# Designing a minibinder against a cyclic nucleotide-binding domain-containing protein

The target was a cyclic nucleotide-binding domain-containing protein from Pseudomonadota.

Target sequence: MTPSITYLHLLRHTPFFTSLETDQLRWVIAHSREWEVRTGGTIASSRQPGDSDGYWVLLDGGWTLRVGDHAVSSRHADPGKWFDQDLLAAQPFALVATEHSYVMHIARAEMDDMVARGFAFGRHLDAGRSLYRAIAQDAAPAPATQ

Starting binder: SPPIVQPLPRFQFVIFRAFSVLKKRPSFRRDAEARRLIRRIERLVHERGWLRNPRIRRLFRRLLRRVRHFPREEQQVLRNLFNEFKAQ

All structures and binding outcomes here were predicted by computation, and none was measured experimentally.

## The binder's first and fifth helices

Trial 1 changed the starting binder, the initial reference, by P3→T + V14→L + S20→Y. P3, in the N-terminal loop, lay against target G40 and G41. In the first helix, V14 touched target T6 and Y7, while S20 hydrogen-bonded to target D60 and touched Y102. The variant was expected to be a much weaker binder. Binder T3 only grazed target T42, and binder L14 lost target T6. The tyrosine reached target E99 and H100 but gave up the bond to D60. Its new contacts evidently did not offset the combined losses.

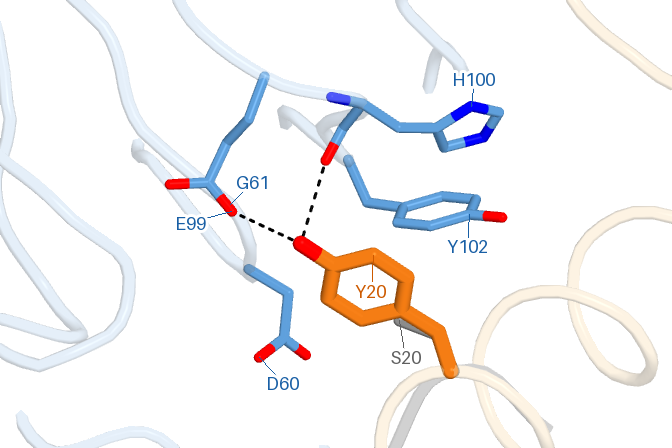
S20→Y near target D60, E99, H100 and Y102, with the old side chain in gray, the new one in orange and target residues in blue. The close-ups each come from a single predicted structure, whose polar contacts are dashed; the text goes by what most predictions agree on, which may be fewer bonds.

Trial 2 made V14→Q + E84→R. V14 rested against target T6 and Y7. E84, in the fifth helix, hydrogen-bonded to target S4 and T6 and to the backbone of I5 and T6. A much weaker binder was expected, and the model could not place it reliably. A carboxylate accepts hydrogen bonds whereas arginine donates them, which may have spoiled the pairing, although the polar glutamine could also have contributed.

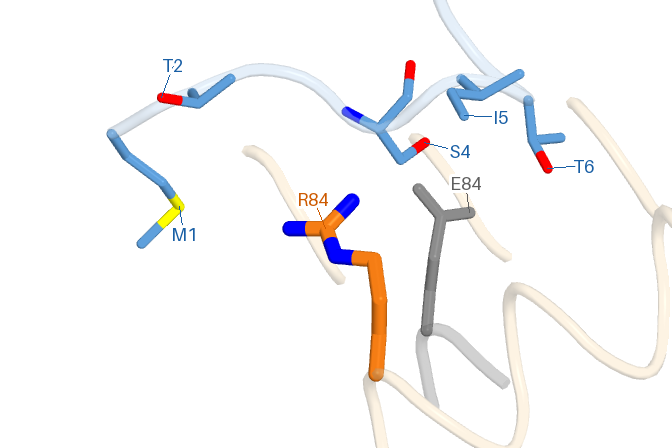
E84→R beside target S4, I5 and T6.

In trial 3, V21→I + L81→H altered a first-helix residue touching target L10 and a fifth-helix residue touching target T6. This too was expected to be a far weaker binder. Its position on the target was uncertain, so the contacts offered no explanation.

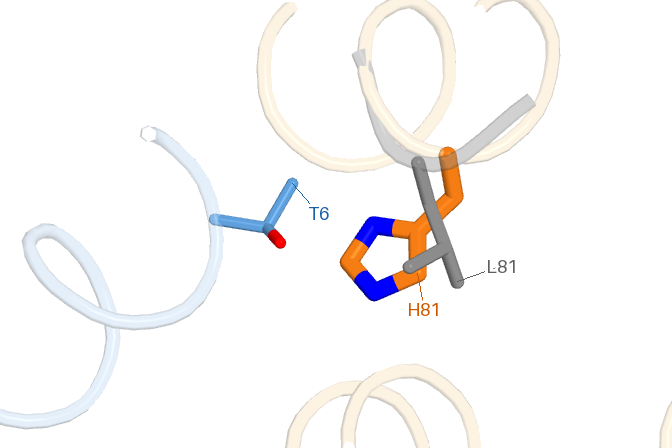
L81→H next to target T6.

Trial 4 combined F13→R + E84→D. F13, in the first helix, sat among target Y7, E34, L59 and Y102, while E84 bonded to the target's S4–T6 segment. The expectation was a much weaker binder, with no dependable bound arrangement. Placing a charge in largely hydrophobic surroundings and shortening the acid's reach were both plausible causes.

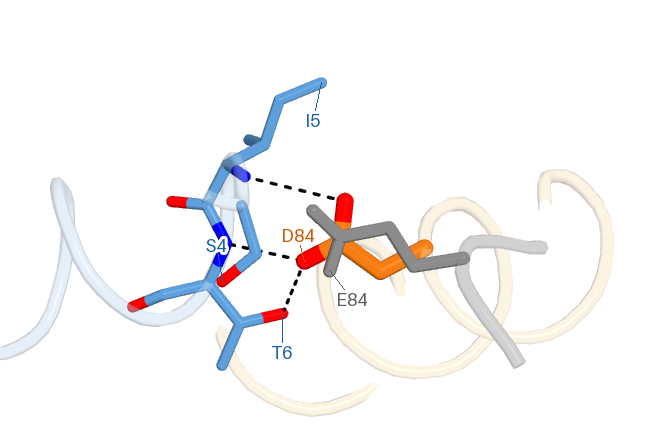
E84→D with target S4, I5 and T6.

Trial 5 introduced F16→L + V77→L. F16, in the first helix, touched target Y102, and V77, in the fifth, touched target H9. The result was expected to be a stronger binder and became the reference. Binder L16 kept target Y102 and added a backbone hydrogen bond to it, while L77 only brushed target T6 and H9. Binder F13 gained target W35, and binder H46 bonded to target E36. The smaller residue at 16 may have let the helix settle better, but neither change was tested alone.

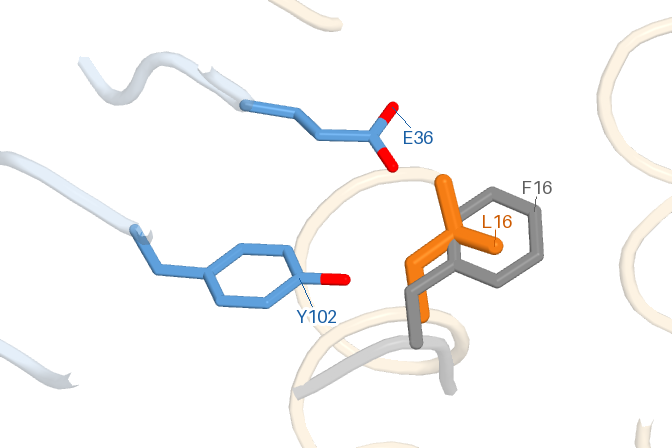
F16→L near target E36 and Y102.

## The binder's strand and the target's N-terminal segment

Trial 6 applied P7→T + L16→N + L81→Q. P7, in the binder's strand, lay against target W35; L16 contacted target Y102, and L81 target T6. This variant was expected to be a weaker binder. All three replacements kept their partners, and the threonine added a hydrogen bond to the backbone of target E34. Binder I4 gained a backbone bond to target R38, but binder L8 lost its own to target E34, and binder H46 released target E36. Polar side chains probably made poorer use of contacts that had been hydrophobic.

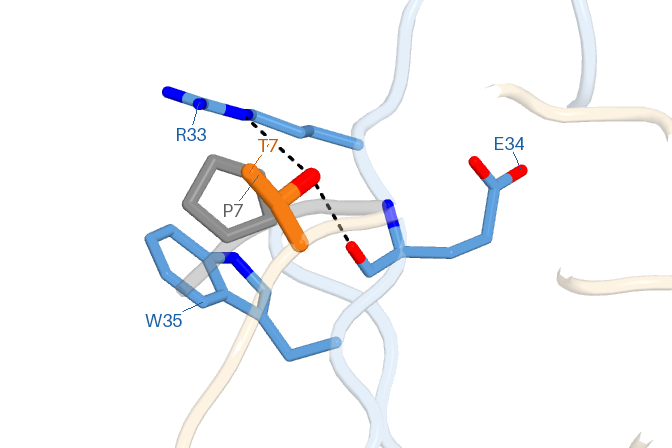
P7→T alongside target R33, E34 and W35.

Trial 7 made a single change, E84→S, at the residue bonded to target S4, I5 and T6. It was expected to give a weaker binder. The serine made no lasting contact with the target, probably because it was too short. This isolated the glutamate's value: an acid suits a helix's beginning, where backbone NH groups and nearby hydroxyls offer hydrogen bonds.

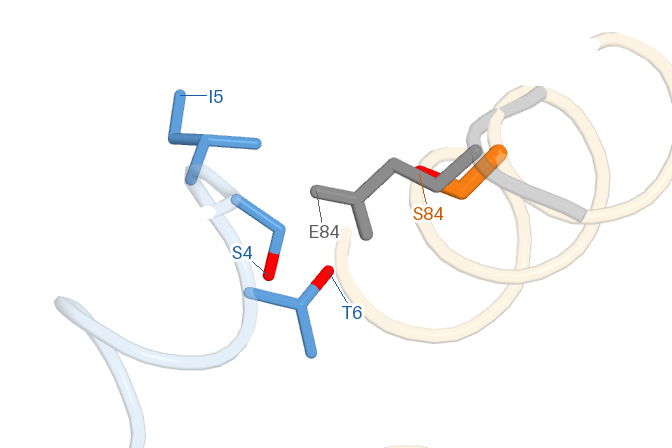
E84→S opposite target S4, I5 and T6.

Trial 8 tested I4→R + H46→R + E84→D. I4, in the N-terminal loop, had no persistent partner; H46, in the third helix, bonded to target E36; and E84 held target S4–T6. Again a weaker binder was expected. Binder R4 merely skimmed target Q48, and binder R46 formed a salt bridge with target E36. The aspartate still bonded to target T6 but no longer to S4 or I5, suggesting that the same charge on a shorter side chain was not enough.

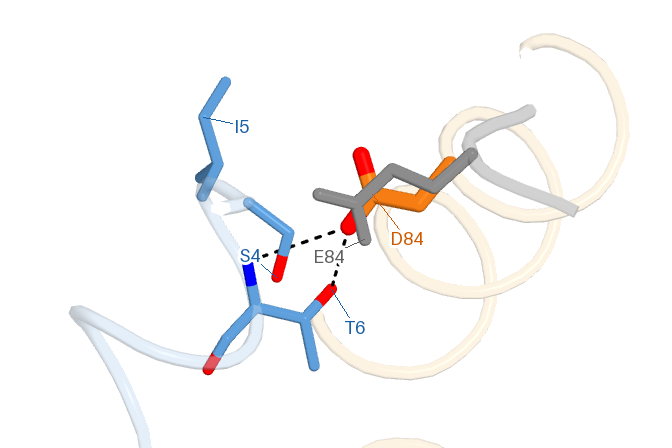
E84→D facing target S4, I5 and T6.

Trial 9 brought together R10→K + L16→Q + E84→K. R10, in the first helix, formed a salt bridge with target E34, bonded to the backbone of target I29 and S32, and touched Y7. L16 met target Y102, and E84 met target S4–T6. The design was expected to be a far weaker binder and could not be positioned with confidence. Lysine lacks arginine's broad hydrogen-bonding head, but the charge reversal at 84 or the polar residue at 16 could equally have been responsible.

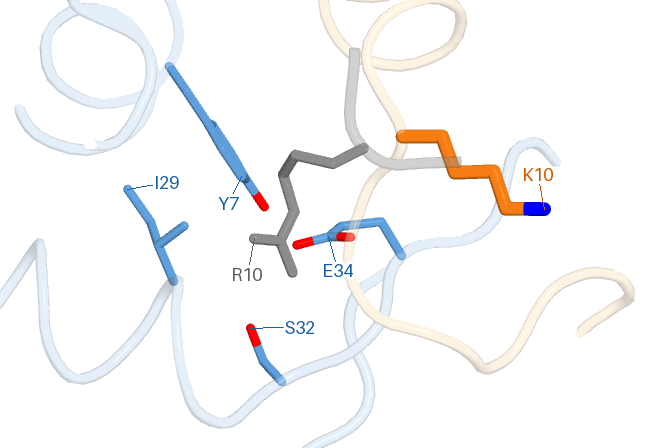
R10→K, overlaid on the earlier design's pose, with target Y7, I29, S32 and E34.

Trial 10 made V5→A + P7→E + A18→L. In the strand, V5 touched target W35 and V37, and P7 touched W35. A18, in the first helix, scarcely reached target T6 and L10. Expected to be a stronger binder, this design became the reference. Binder A5 retained only target V37, but E7 kept target W35 and formed a salt bridge with R33, and binder L18 now pressed against target T6 and L10. Binder I4 and Q6 gained backbone bonds to target R38 and E36, respectively. Better strand pairing, complementary charge and fuller hydrophobic contact may all have helped.

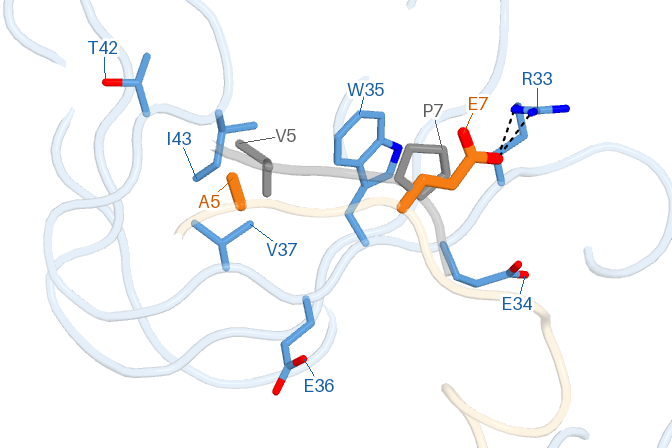
V5→A + P7→E along target R33 to V37, with T42 and I43.

In trial 11, L77→H + E84→Y replaced the fifth-helix residues contacting target H9 and target S4–T6. The pair was expected to yield a weaker binder. The histidine hydrogen-bonded to target T6, but the tyrosine only leaned on target P3, and binder N80 lost target I5. Losing the glutamate's bonds was the likeliest cause, consistent with trial 7.

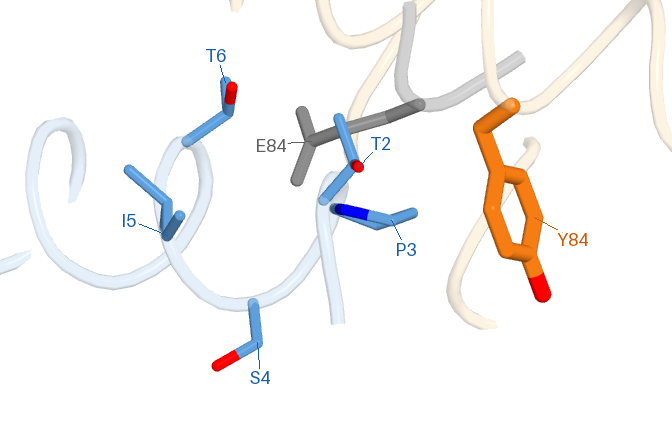
E84→Y near target residues T2 to T6.

## The surface around target L10, L59 and Y102

Trial 12 combined R17→Y + L18→N + H46→N. R17, in the first helix, lay against target L10, L59, D60 and Y102, bonding to T14 and the L59 backbone. L18 touched target T6 and L10, and H46 bonded to target E36. The variant was expected to be about as strong a binder as the reference, which was retained. The tyrosine traded arginine's hydrogen bonds for contact with target Y7. Binder N18 kept its neighbors, while N46 disengaged. A gain at 17 may have masked costs elsewhere.

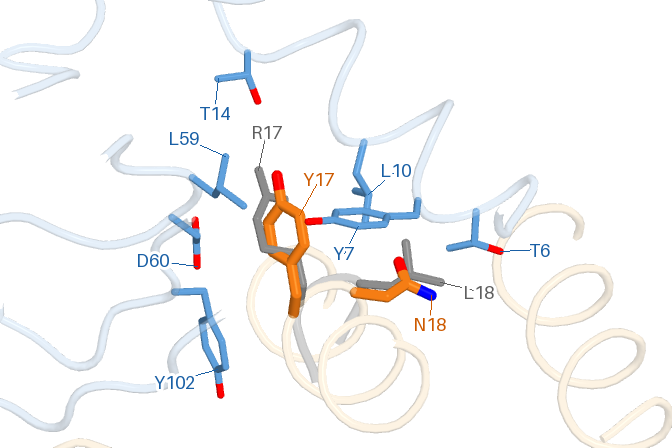
R17→Y + L18→N among target T6, Y7, L10, T14, L59, D60 and Y102.

Trial 13 made R17→F alone, removing the arginine that bonded to target T14 and L59. This was expected to be a stronger binder and was carried forward as the reference. The ring kept target L10, L59, D60 and Y102 and added Y7, while binder V21 regained target L10. Since the hydrogen bonds proved dispensable, this largely nonpolar surface apparently preferred a hydrophobic side chain.

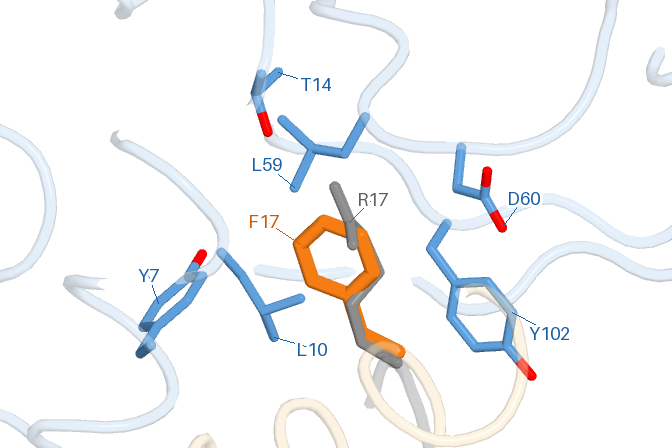
R17→F amid target Y7, L10, T14, L59, D60 and Y102.

## The binder's N-terminal stretch and first helix

Trial 14 introduced P2→Y + E7→H + F13→H. P2, in the opening loop, touched target R38; E7 met target R33 and W35; and F13 contacted target Y7, E34, W35, L59 and Y102. A much weaker binder was expected. Binder Y2 found no stable partner, H7 lost the salt bridge, and H13 only grazed target E34, E36 and Y102. Binder I4 also lost its backbone bond to target R38, so strand and helix appeared to loosen together.

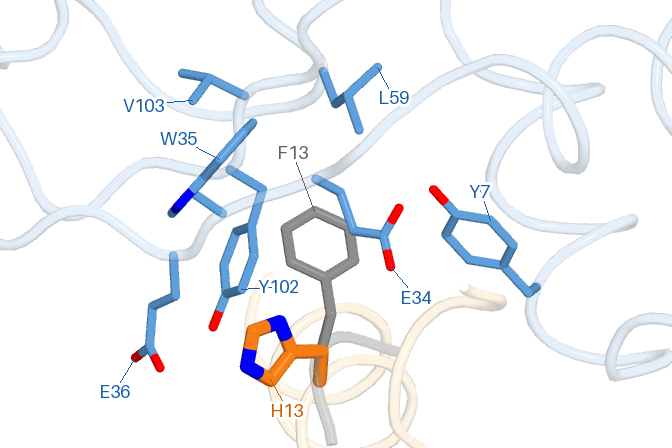
F13→H near target Y7, E34, W35, L59 and Y102.

Trial 15 tried A5→I + V14→A + N80→L. A5 touched target V37, V14 touched target T6 and Y7, and N80, in the fifth helix, touched target I5. The design was expected to be a comparable binder, so the reference stood. The isoleucine added target W35, the alanine lost target T6, and the leucine kept target I5. Small gains and losses may have cancelled.

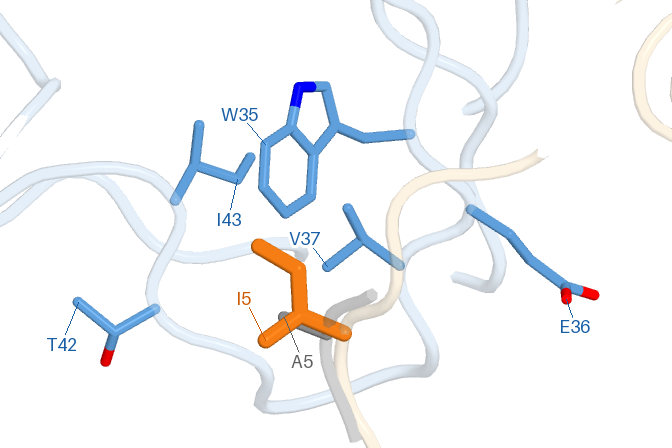
A5→I beside target W35, E36, V37, T42 and I43.

Trial 16 made I4→F + S20→K. I4 paired through its backbone with target R38 and lay against G40 and G41; S20 bonded to target D60 and touched Y102. Neither a stronger nor a weaker binder was expected, and the changes were not kept. The phenylalanine preserved the backbone bond, which needs no particular side chain. The lysine formed a salt bridge with target D60 and reached H100, perhaps merely substituting one exposed polar contact for another.

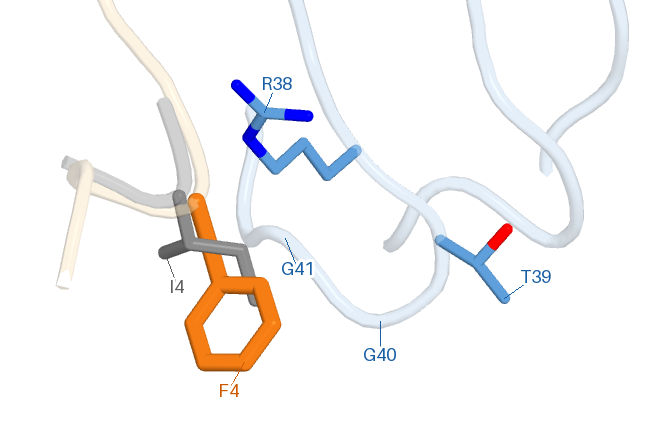
I4→F against target R38, T39, G40 and G41.

Trial 17 applied E7→D + L8→F + F13→H. E7 met target R33 and W35. L8, in the following loop, paired with the backbone of target E34 and touched E36, while F13 sat between target Y7, W35, L59 and Y102. The variant was expected to be a far weaker binder. Binder D7 and F8 both fell out of contact, and binder I4 released target R38. The histidine kept target E34, W35 and Y102 but lost Y7 and L59. As in trial 14, changes at 7 and 13 came together, so their costs could not be separated.

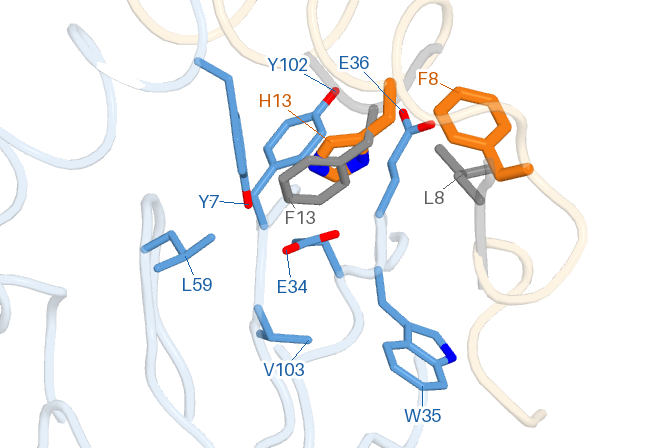
L8→F + F13→H with target Y7, E34, W35, E36, L59 and Y102.

Trial 18 combined F17→L + E33→R. F17 contacted target Y7, L10, L59, D60 and Y102, whereas E33, in the third helix, had no steady partner. A binder of similar strength was expected, leaving the reference in place. The leucine retained target L10, L59 and Y102, and the new arginine stayed unengaged. Hydrophobic character therefore seemed to matter more at 17 than an aromatic ring.

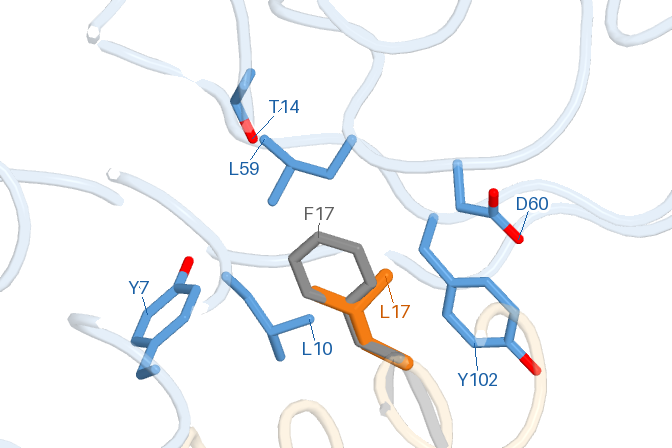
F17→L among target Y7, L10, T14, L59, D60 and Y102.

## The whole interface

The best design came from trial 13 and carried V5→A + P7→E + F16→L + R17→F + A18→L + V77→L. It was expected to be a much stronger binder than the start, and its interface was modelled with confidence.

Final binder: SPPIAQELPRFQFVILFLFSVLKKRPSFRRDAEARRLIRRIERLVHERGWLRNPRIRRLFRRLLRRVRHFPREEQQLLRNLFNEFKAQ

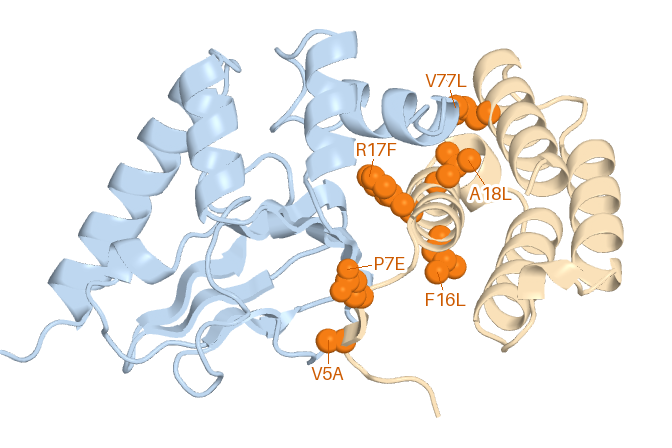
The final complex, with the target in pale blue, the binder in pale orange and side chains differing from the start as orange spheres.

The predictions favored a hydrophobic first-helix face against target Y7, L10, L59 and Y102: phenylalanine at binder position 13, phenylalanine or leucine at 17, and leucine at 16 and 18. Around it, binder R10 paired with target E34, and binder S20 and K24 with target D60. They also favored backbone pairing of binder residues 4, 6 and 8 with the target's E34–R38 strand, with glutamate at binder position 7 facing target R33. In the fifth helix, the preference was for glutamate at 84, long enough to bond across target S4–T6, with leucines at 77 and 81.

Every variant that replaced binder E84 was predicted to be weaker. The predictions also argued against polar residues at 13, 16 and 81, replacing R10, and disrupting the strand pairing, although those changes were only tested in combination. Binder positions 4, 5 and 80 appeared more forgiving.